# Nanobody variants against a YhbY family RNA-binding protein

Target, a YhbY family RNA-binding protein from Ferrovum: MVPVVVPPLKLPEMGATLELTVAERVRLRQEAHRLNPVVLMGQSGMTEALLLEIERALRAHGLIKVKASGVDTVEARSALANILTQRLSAASVQQIGKILVLYRPR

Starting nanobody, numbered sequentially along the chain: EVKLVESGGGLVQPGGSLRLSCAASGFTISNYLTGWYRQTPGKQRDLVADILTDFNTNYGDSVKGRFTISRDNTKNTVYLQMNSLKPEDTAVYYCAALRLGPASSLYWGQGTQVTVSS

The two are predicted to dock like this:
Amino acid sequence: MVPVVVPPLKLPEMGATLELTVAERVRLRQEAHRLNPVVLMGQSGMTEALLLEIERALRAHGLIKVKASGVDTVEARSALANILTQRLSAASVQQIGKILVLYRPR
Amino acid sequence: EVKLVESGGGLVQPGGSLRLSCAASGFTISNYLTGWYRQTPGKQRDLVADILTDFNTNYGDSVKGRFTISRDNTKNTVYLQMNSLKPEDTAVYYCAALRLGPASSLYWGQGTQVTVSS
Repeated sequence: MVPVVVPPLKLPEMGATLELTVAERVRLRQEAHRLNPVVLMGQSGMTEALLLEIERALRAHGLIKVKASGVDTVEARSALANILTQRLSAASVQQIGKILVLYRPR
Repeated sequence: EVKLVESGGGLVQPGGSLRLSCAASGFTISNYLTGWYRQTPGKQRDLVADILTDFNTNYGDSVKGRFTISRDNTKNTVYLQMNSLKPEDTAVYYCAALRLGPASSLYWGQGTQVTVSS
């Protein structure tokens, strides 16, 4: 049971990575455990279309997994997560293999 | 050989301007998500600006309105125009290029020092 009332999240400025409290991060990692990826990154380069797909998923679910199957190194996936969270005003909750766990309050 | 070479760094007074260049060789920059990162001693590299394959751009909050990223595909080069420089902008600036999809790759330049000091 998660008894703590989550404090109101501050609205991020456009193009700013979302800040999470320690408690929020722990809760989100626990919740993400059960999720399946909802965005599968294909062979396409990083484009506005891919950003819009992830944006739609964030609006629909808040907490999502993005499978970055073609991104083969931890360093490349971390660079990708940094770019995504900054552009979408989201947080990176964790990286599990080739899966990026992203969060933005609905 | 695949490489990125940064240039244009140096010592500048607060309020000054610098233009960084990042020339790519051995691959076509237009197929990559490219960007500028900066690092101070003891800290991780921070994303300063990025530009997508379709030229869509984005900036970190601390540089928005002062820095401009651009890409010239005919010169295979990415630029960072830095205006209104502050001492807080002092760092080593790195260019990076990331290709997504099968056989992804991430390339880094060796960095160029920018020092903003009175």

All structures and binding effects described here are computed predictions, not measurements.

## CDR2 and the far end of CDR3

With leucine 52 changed to glutamine, the binder is predicted to hold the target less tightly. Leu52, in CDR2, rests against target Met46, Thr47 and Arg87, whereas the variant cannot be placed reliably. A polar amide probably suits this patch less well than a hydrocarbon. The start remains the running best.

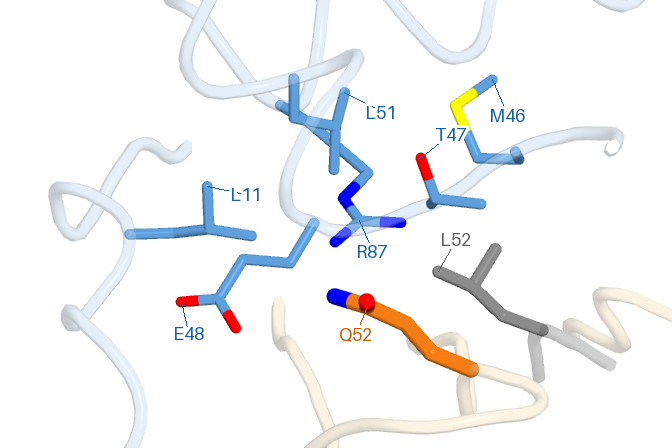
Leucine 52 to glutamine near target Met46, Thr47 and Arg87, with the old side chain gray, the new one orange and target residues blue. These views use one predicted model apiece and draw its polar contacts as dashes; the text follows the consensus of the predictions, so the two can differ.

The model suggests that changing leucine 106 to arginine leaves affinity far lower than before. This CDR3 leucine lies against target Glu75 and Ala76. Arginine might in principle pair with the glutamate, but no dependable complex emerges, so nonpolar packing may matter more here than opposite charge.

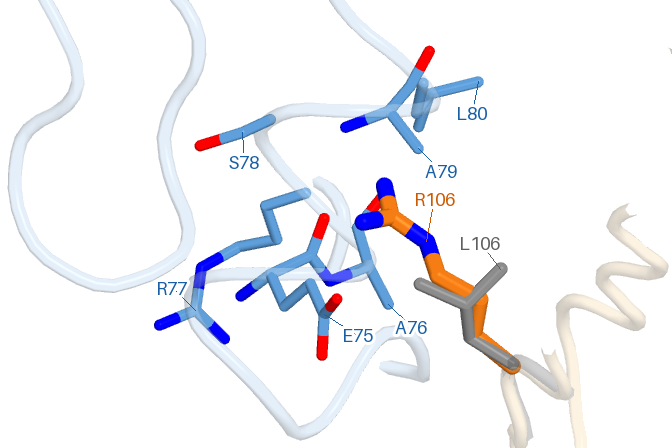
Leucine 106 to arginine beside target Glu75, Ala76 and Ala79.

From what the model says, changing asparagine 56 to serine likely has little effect on binding. Both residues hydrogen-bond to target Arg87 through backbone and side chain, so either small polar group seems adequate at this CDR2 position. Binder Asp50 adds packing against the same arginine. The running best keeps Asn56.

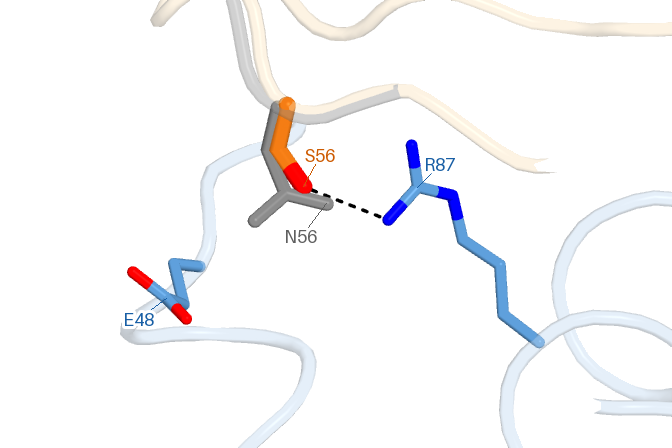
Asparagine 56 to serine, with target Glu48 and Arg87.

Predicted affinity for the serine 104 to methionine variant goes down sharply. Ser104, in CDR3, hydrogen-bonds to the backbone of target Gly70 and Asp72. Methionine is larger and has no hydroxyl to offer, which may explain why the variant finds no convincing binding position.

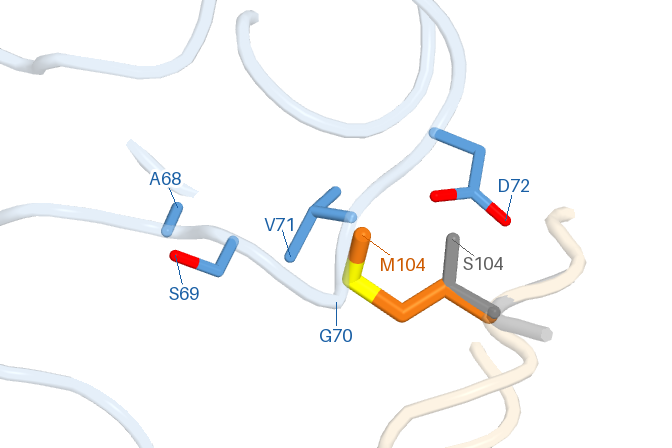
Serine 104 to methionine beside target Gly70, Val71 and Asp72.

## Around target Met46, Ile83 and Arg87

With leucine 33 changed to isoleucine, the modelled binder appears to bind more tightly. Both versions of this CDR1 residue touch target Met46 and Ile83, while binder Leu100 loses contact with target Met41. These contacts do not explain the gain, though branching nearer the backbone might improve the fit. Ile33 enters the running best.

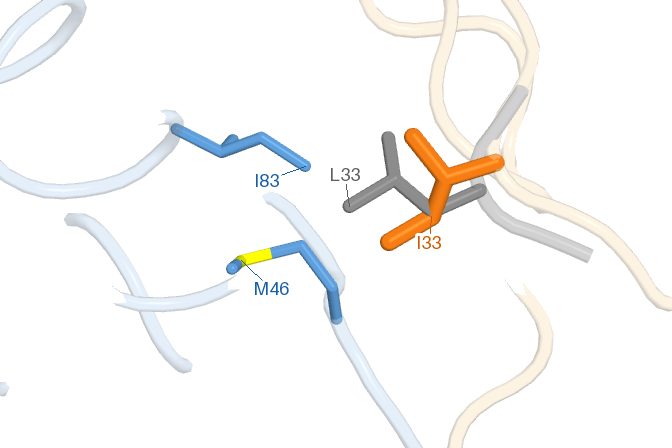
Leucine 33 to isoleucine, with target Met46 and Ile83.

The model suggests that changing aspartate 50 to tyrosine leaves affinity much lower. Asp50, in CDR2, forms a salt bridge with target Arg87, and the tyrosine variant has no trustworthy placement. The lost charge, the bulky ring or both could be responsible.

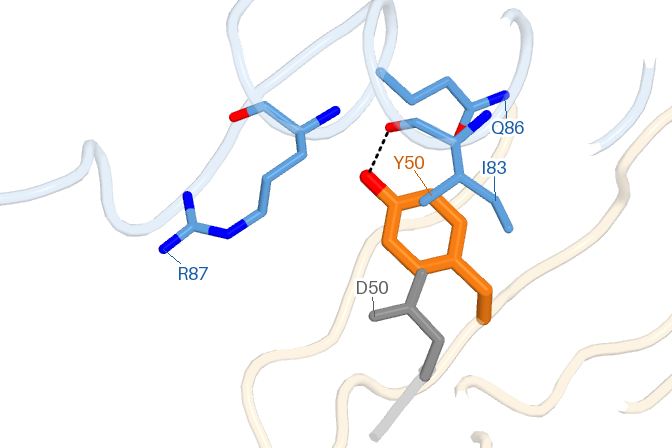
Aspartate 50 to tyrosine near target Ile83, Gln86 and Arg87.

According to the model, changing aspartate 54 to leucine likely diminishes binding. Asp54, also in CDR2, touches target Thr47 and hydrogen-bonds to the backbone of target Glu48. Leucine can only lean against that glutamate. Binder Leu52 trades target Met46 and Thr47 for Glu48, and binder Ile33 loses target Ile83, suggesting that the hydrogen bond helps seat the loop.

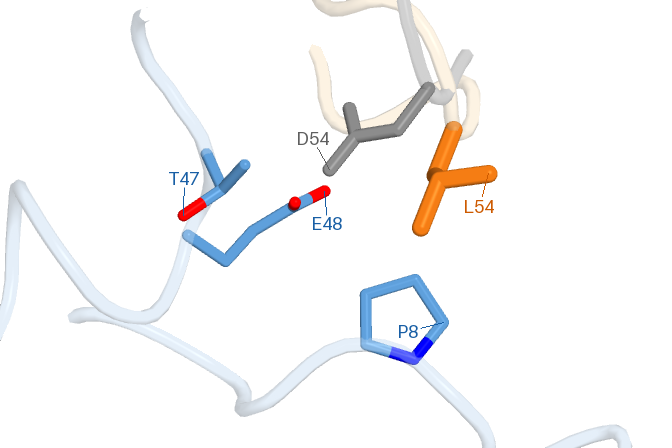
Aspartate 54 to leucine, with target Pro8, Thr47 and Glu48.

Predicted affinity for the asparagine 58 to glycine variant goes up. Asn58, in CDR2, rests on target Arg87, which glycine only grazes. Binder framework residue Leu47 picks up packing against target Asn82 and Ile83, while binder Ile33 loses target Ile83 and binder Asp54 loses target Thr47. Removing the side chain may let the framework settle against the target helix. Gly58 is carried forward.

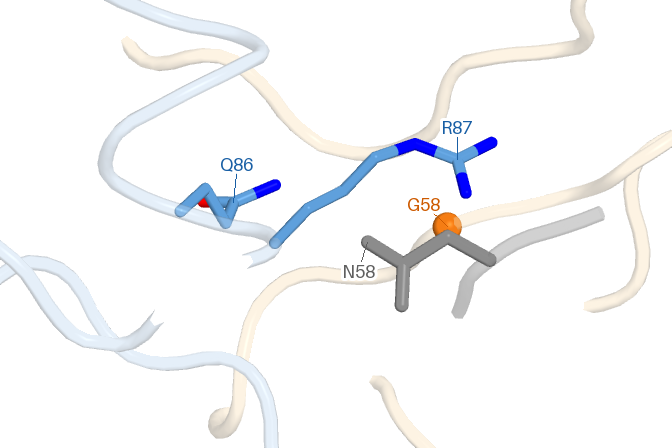
Asparagine 58 to glycine beside target Gln86 and Arg87.

With isoleucine 33 changed to methionine, the binder is expected to bind less tightly. Methionine keeps the contact with target Met46 and also reaches target Ile83. Binder Thr53 gains hydrogen bonds to the target's Met46 backbone, although binder Leu98 loses target Ala79. The contacts give no clear reason for the decline, but ordering a long, flexible side chain may carry a cost. Ile33 stays.

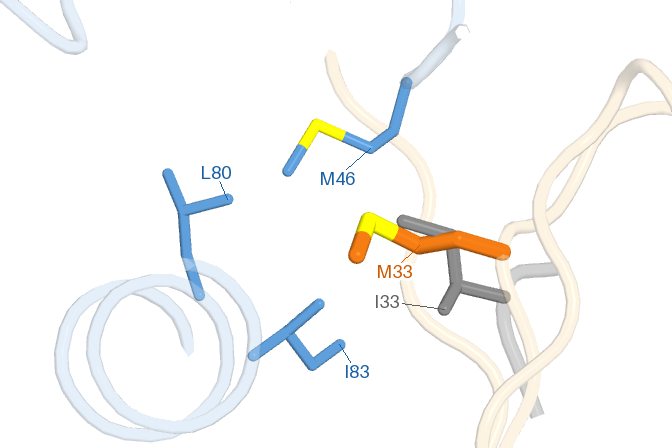
Isoleucine 33 to methionine among target Met46, Leu80 and Ile83.

## CDR3 and its neighbouring loops

The model suggests that changing alanine 103 to proline leaves affinity higher than before. The alanine backbone hydrogen-bonds to target Asp72, which proline scarcely reaches. However, binder Ser104 gains a hydrogen bond to that aspartate, and binder Pro102 moves from target Gln43 to Gly70. Proline restricts the backbone and may hold CDR3 in a favourable shape. Pro103 joins the running best.

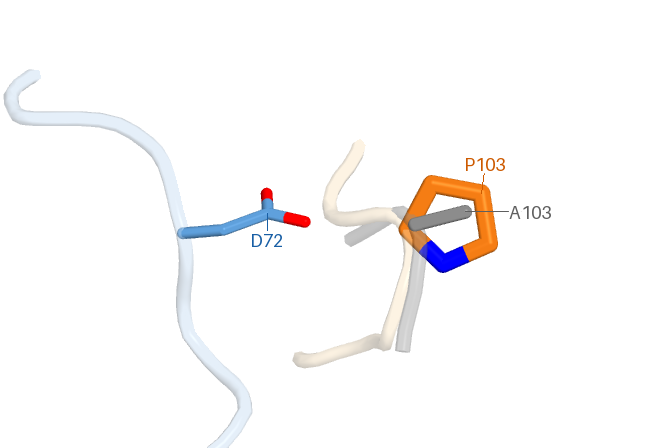
Alanine 103 to proline beside target Asp72.

From what the model says, changing aspartate 50 to methionine together with leucine 106 to glutamine likely diminishes binding greatly. Binder Asp50 touches target Ile83 and pairs with target Arg87, while binder Leu106 lies against target Glu75 and Ala79. The double variant yields no reliable complex. Earlier variants point to sensitivity at both positions, but the two effects cannot be separated here.

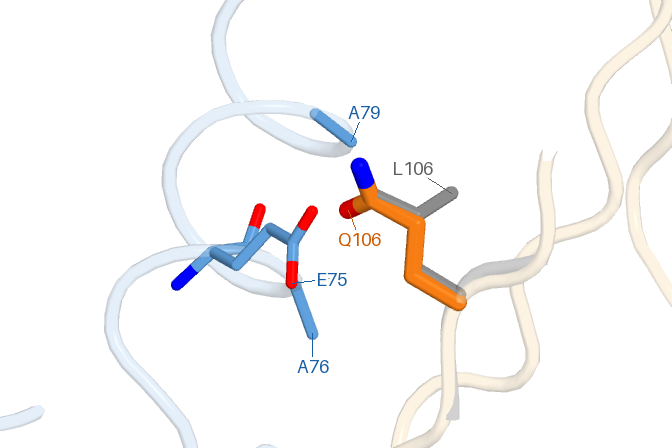
Leucine 106 to glutamine, one of the paired replacements, near target Glu75, Ala76 and Ala79.

Predicted affinity for the variant combining isoleucine 33 to valine and serine 104 to asparagine goes up. Valine keeps the contact with target Met46. Asparagine gives up serine's hydrogen bonds to target Asp72 and only brushes that residue and its neighbour Val71. Among other shifts, binder Leu52 reaches target Leu51, and binder Thr53 gains packing against target Gly45 and a backbone hydrogen bond with target Met46. Better seating of CDR2 may account for the gain, but neither replacement can take the credit alone. Both are carried forward.

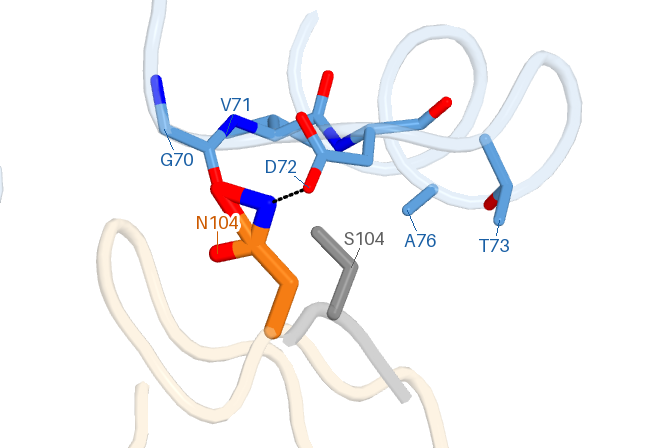
Serine 104 to asparagine, one of the paired replacements, near target Gly70, Val71 and Asp72.

With aspartate 54 changed to glutamate and arginine 99 to isoleucine, the binder is predicted to bind far less tightly. Binder Asp54 engages target Thr47 and the Glu48 backbone, while CDR3 residue Arg99 just skims target Val71. Neither new residue keeps a stable contact. The whole binder shifts, and its Leu47 leaves target Asn82 and Ile83. Either replacement could be the cause, and neither is kept.

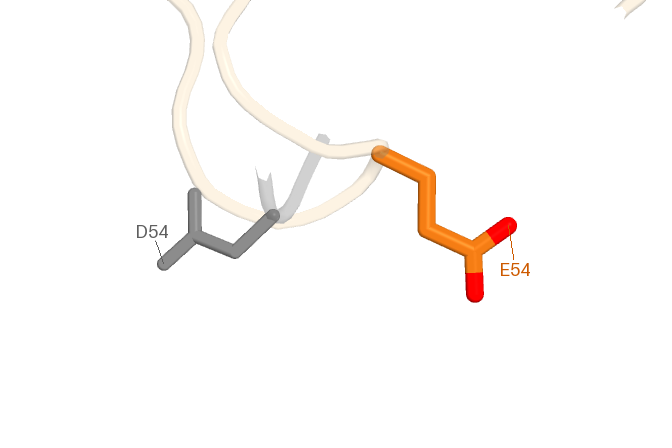
Aspartate 54 to glutamate, with the old binder overlaid on the new pose and no target residue near enough to draw.

The model suggests that changing asparagine 104 to phenylalanine leaves affinity far lower. The ring settles against target Ala76, replacing light contacts with target Val71 and Asp72. Elsewhere, binder Leu47 loses target Asn82, and binder Asp61 loses a backbone hydrogen bond to target Gly15. Together with the methionine result, this suggests that position 104 accommodates large hydrophobic groups poorly.

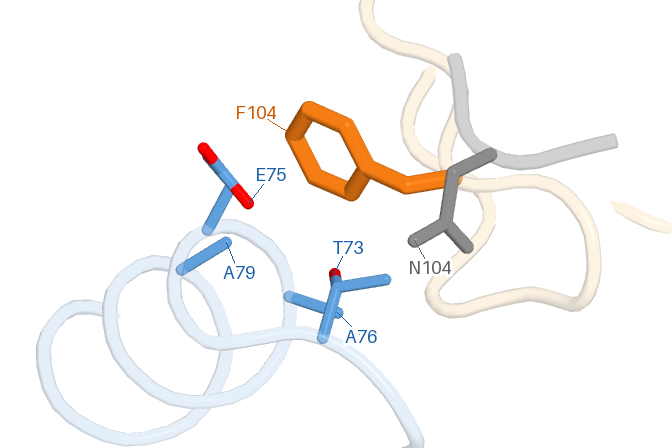
Asparagine 104 to phenylalanine near target Thr73, Glu75, Ala76 and Ala79.

## The surface surrounding target Met46

According to the model, changing leucine 100 to valine likely diminishes binding. This CDR3 leucine spans target Met41, Gln43, Met46 and Leu80, whereas valine touches only target Met41 and Val71. The shorter side chain probably cannot fill this largely hydrophobic site, and Leu100 stays.

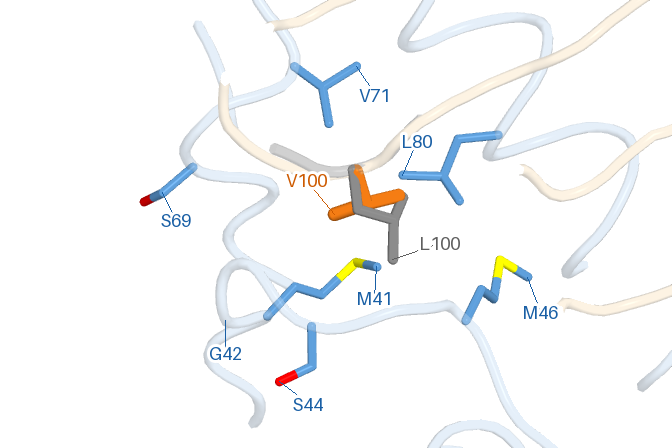
Leucine 100 to valine among target Met41, Met46, Val71 and Leu80.

Predicted affinity for the threonine 53 to valine variant stays about the same. Valine has a similar shape and preserves this CDR2 residue's packing against target Gly45 and its backbone-to-backbone hydrogen bond with target Met46. Only the hydroxyl's hydrogen bond disappears, so that bond seems to add little. The running best keeps Thr53.

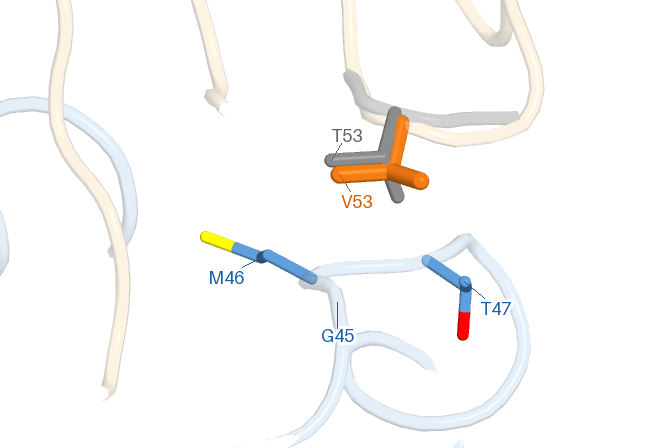
Threonine 53 to valine beside target Gly45, Met46 and Thr47.

With leucine 98 changed to tryptophan, the modelled binder appears to bind much less tightly. Leu98, in CDR3, sits against target Ala76 and Leu80, while tryptophan meets target Met46, Leu80 and Ile83. Binder Lys64 gains a salt bridge to target Glu13, but binder Asp61 loses its hydrogen bonds to target Gly15, and binder Leu47 loses target Asn82. The large ring may push the framework out of position.

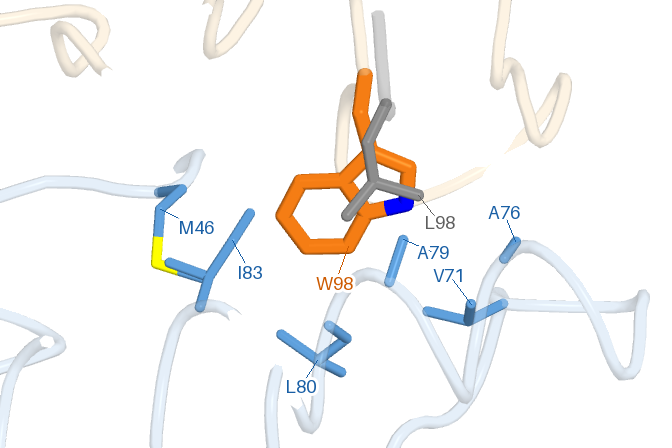
Leucine 98 to tryptophan among target Met46, Ala76, Leu80 and Ile83.

The model suggests that changing leucine 52 to glutamate leaves affinity far lower than before. Binder Leu52 now contacts target Met46, Thr47, Leu51 and Arg87, and the variant has no dependable bound arrangement. As with glutamine, polarity seems unwelcome here, and burying a charge probably costs more than the nearby arginine can repay.

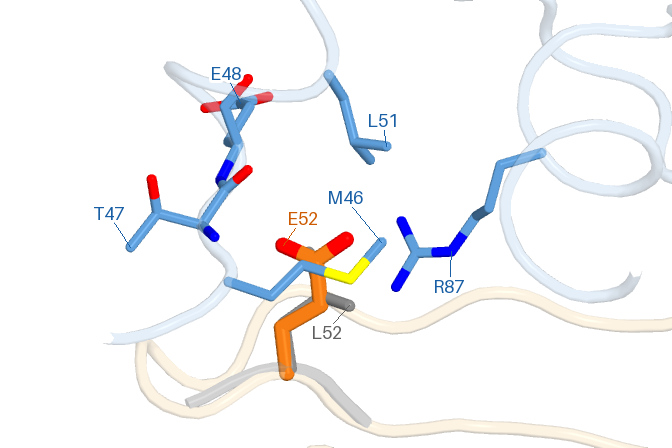
Leucine 52 to glutamate near target Met46, Thr47, Leu51 and Arg87.

## The whole interface

The best design overall carries Val33, Gly58, Pro103 and Asn104, and is predicted to bind far better than the start, with a confidently modelled interface.

Its sequence: EVKLVESGGGLVQPGGSLRLSCAASGFTISNYVTGWYRQTPGKQRDLVADILTDFNTGYGDSVKGRFTISRDNTKNTVYLQMNSLKPEDTAVYYCAALRLGPPNSLYWGQGTQVTVSS

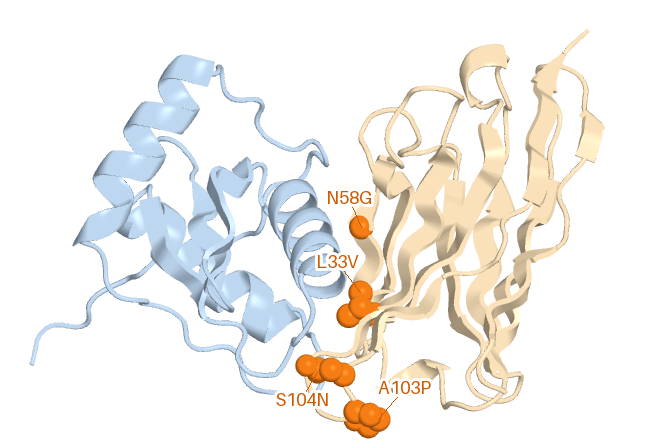
The final complex, with the target pale blue, the binder pale orange and side chains that differ from the start as orange spheres.

The predictions favor medium-sized aliphatic side chains against the target's Met46 region and the helix running from Glu75 to Arg87. Binder leucines 52, 98, 100 and 106 each outperform the alternatives tried, and framework Leu47 adds packing along the helix. Position 33 does best with a β-branched residue, either isoleucine or, in the company of Asn104, valine.

Among polar contacts, the predictions favor binder Asp50 paired with target Arg87, and binder Asp54 bonded to the target's Glu48 backbone. Binder position 53 tolerates valine, and position 56 tolerates serine. Glycine at 58 and proline at 103 help despite little direct contact, perhaps by positioning their neighbours, and a small polar residue suits 104.

The replacements to avoid, by these predictions, are polar or charged groups at 52, arginine at 106, bulky rings at 50 or 98, large hydrophobic groups at 104, leucine at 54, methionine at 33 and a shorter side chain at 100.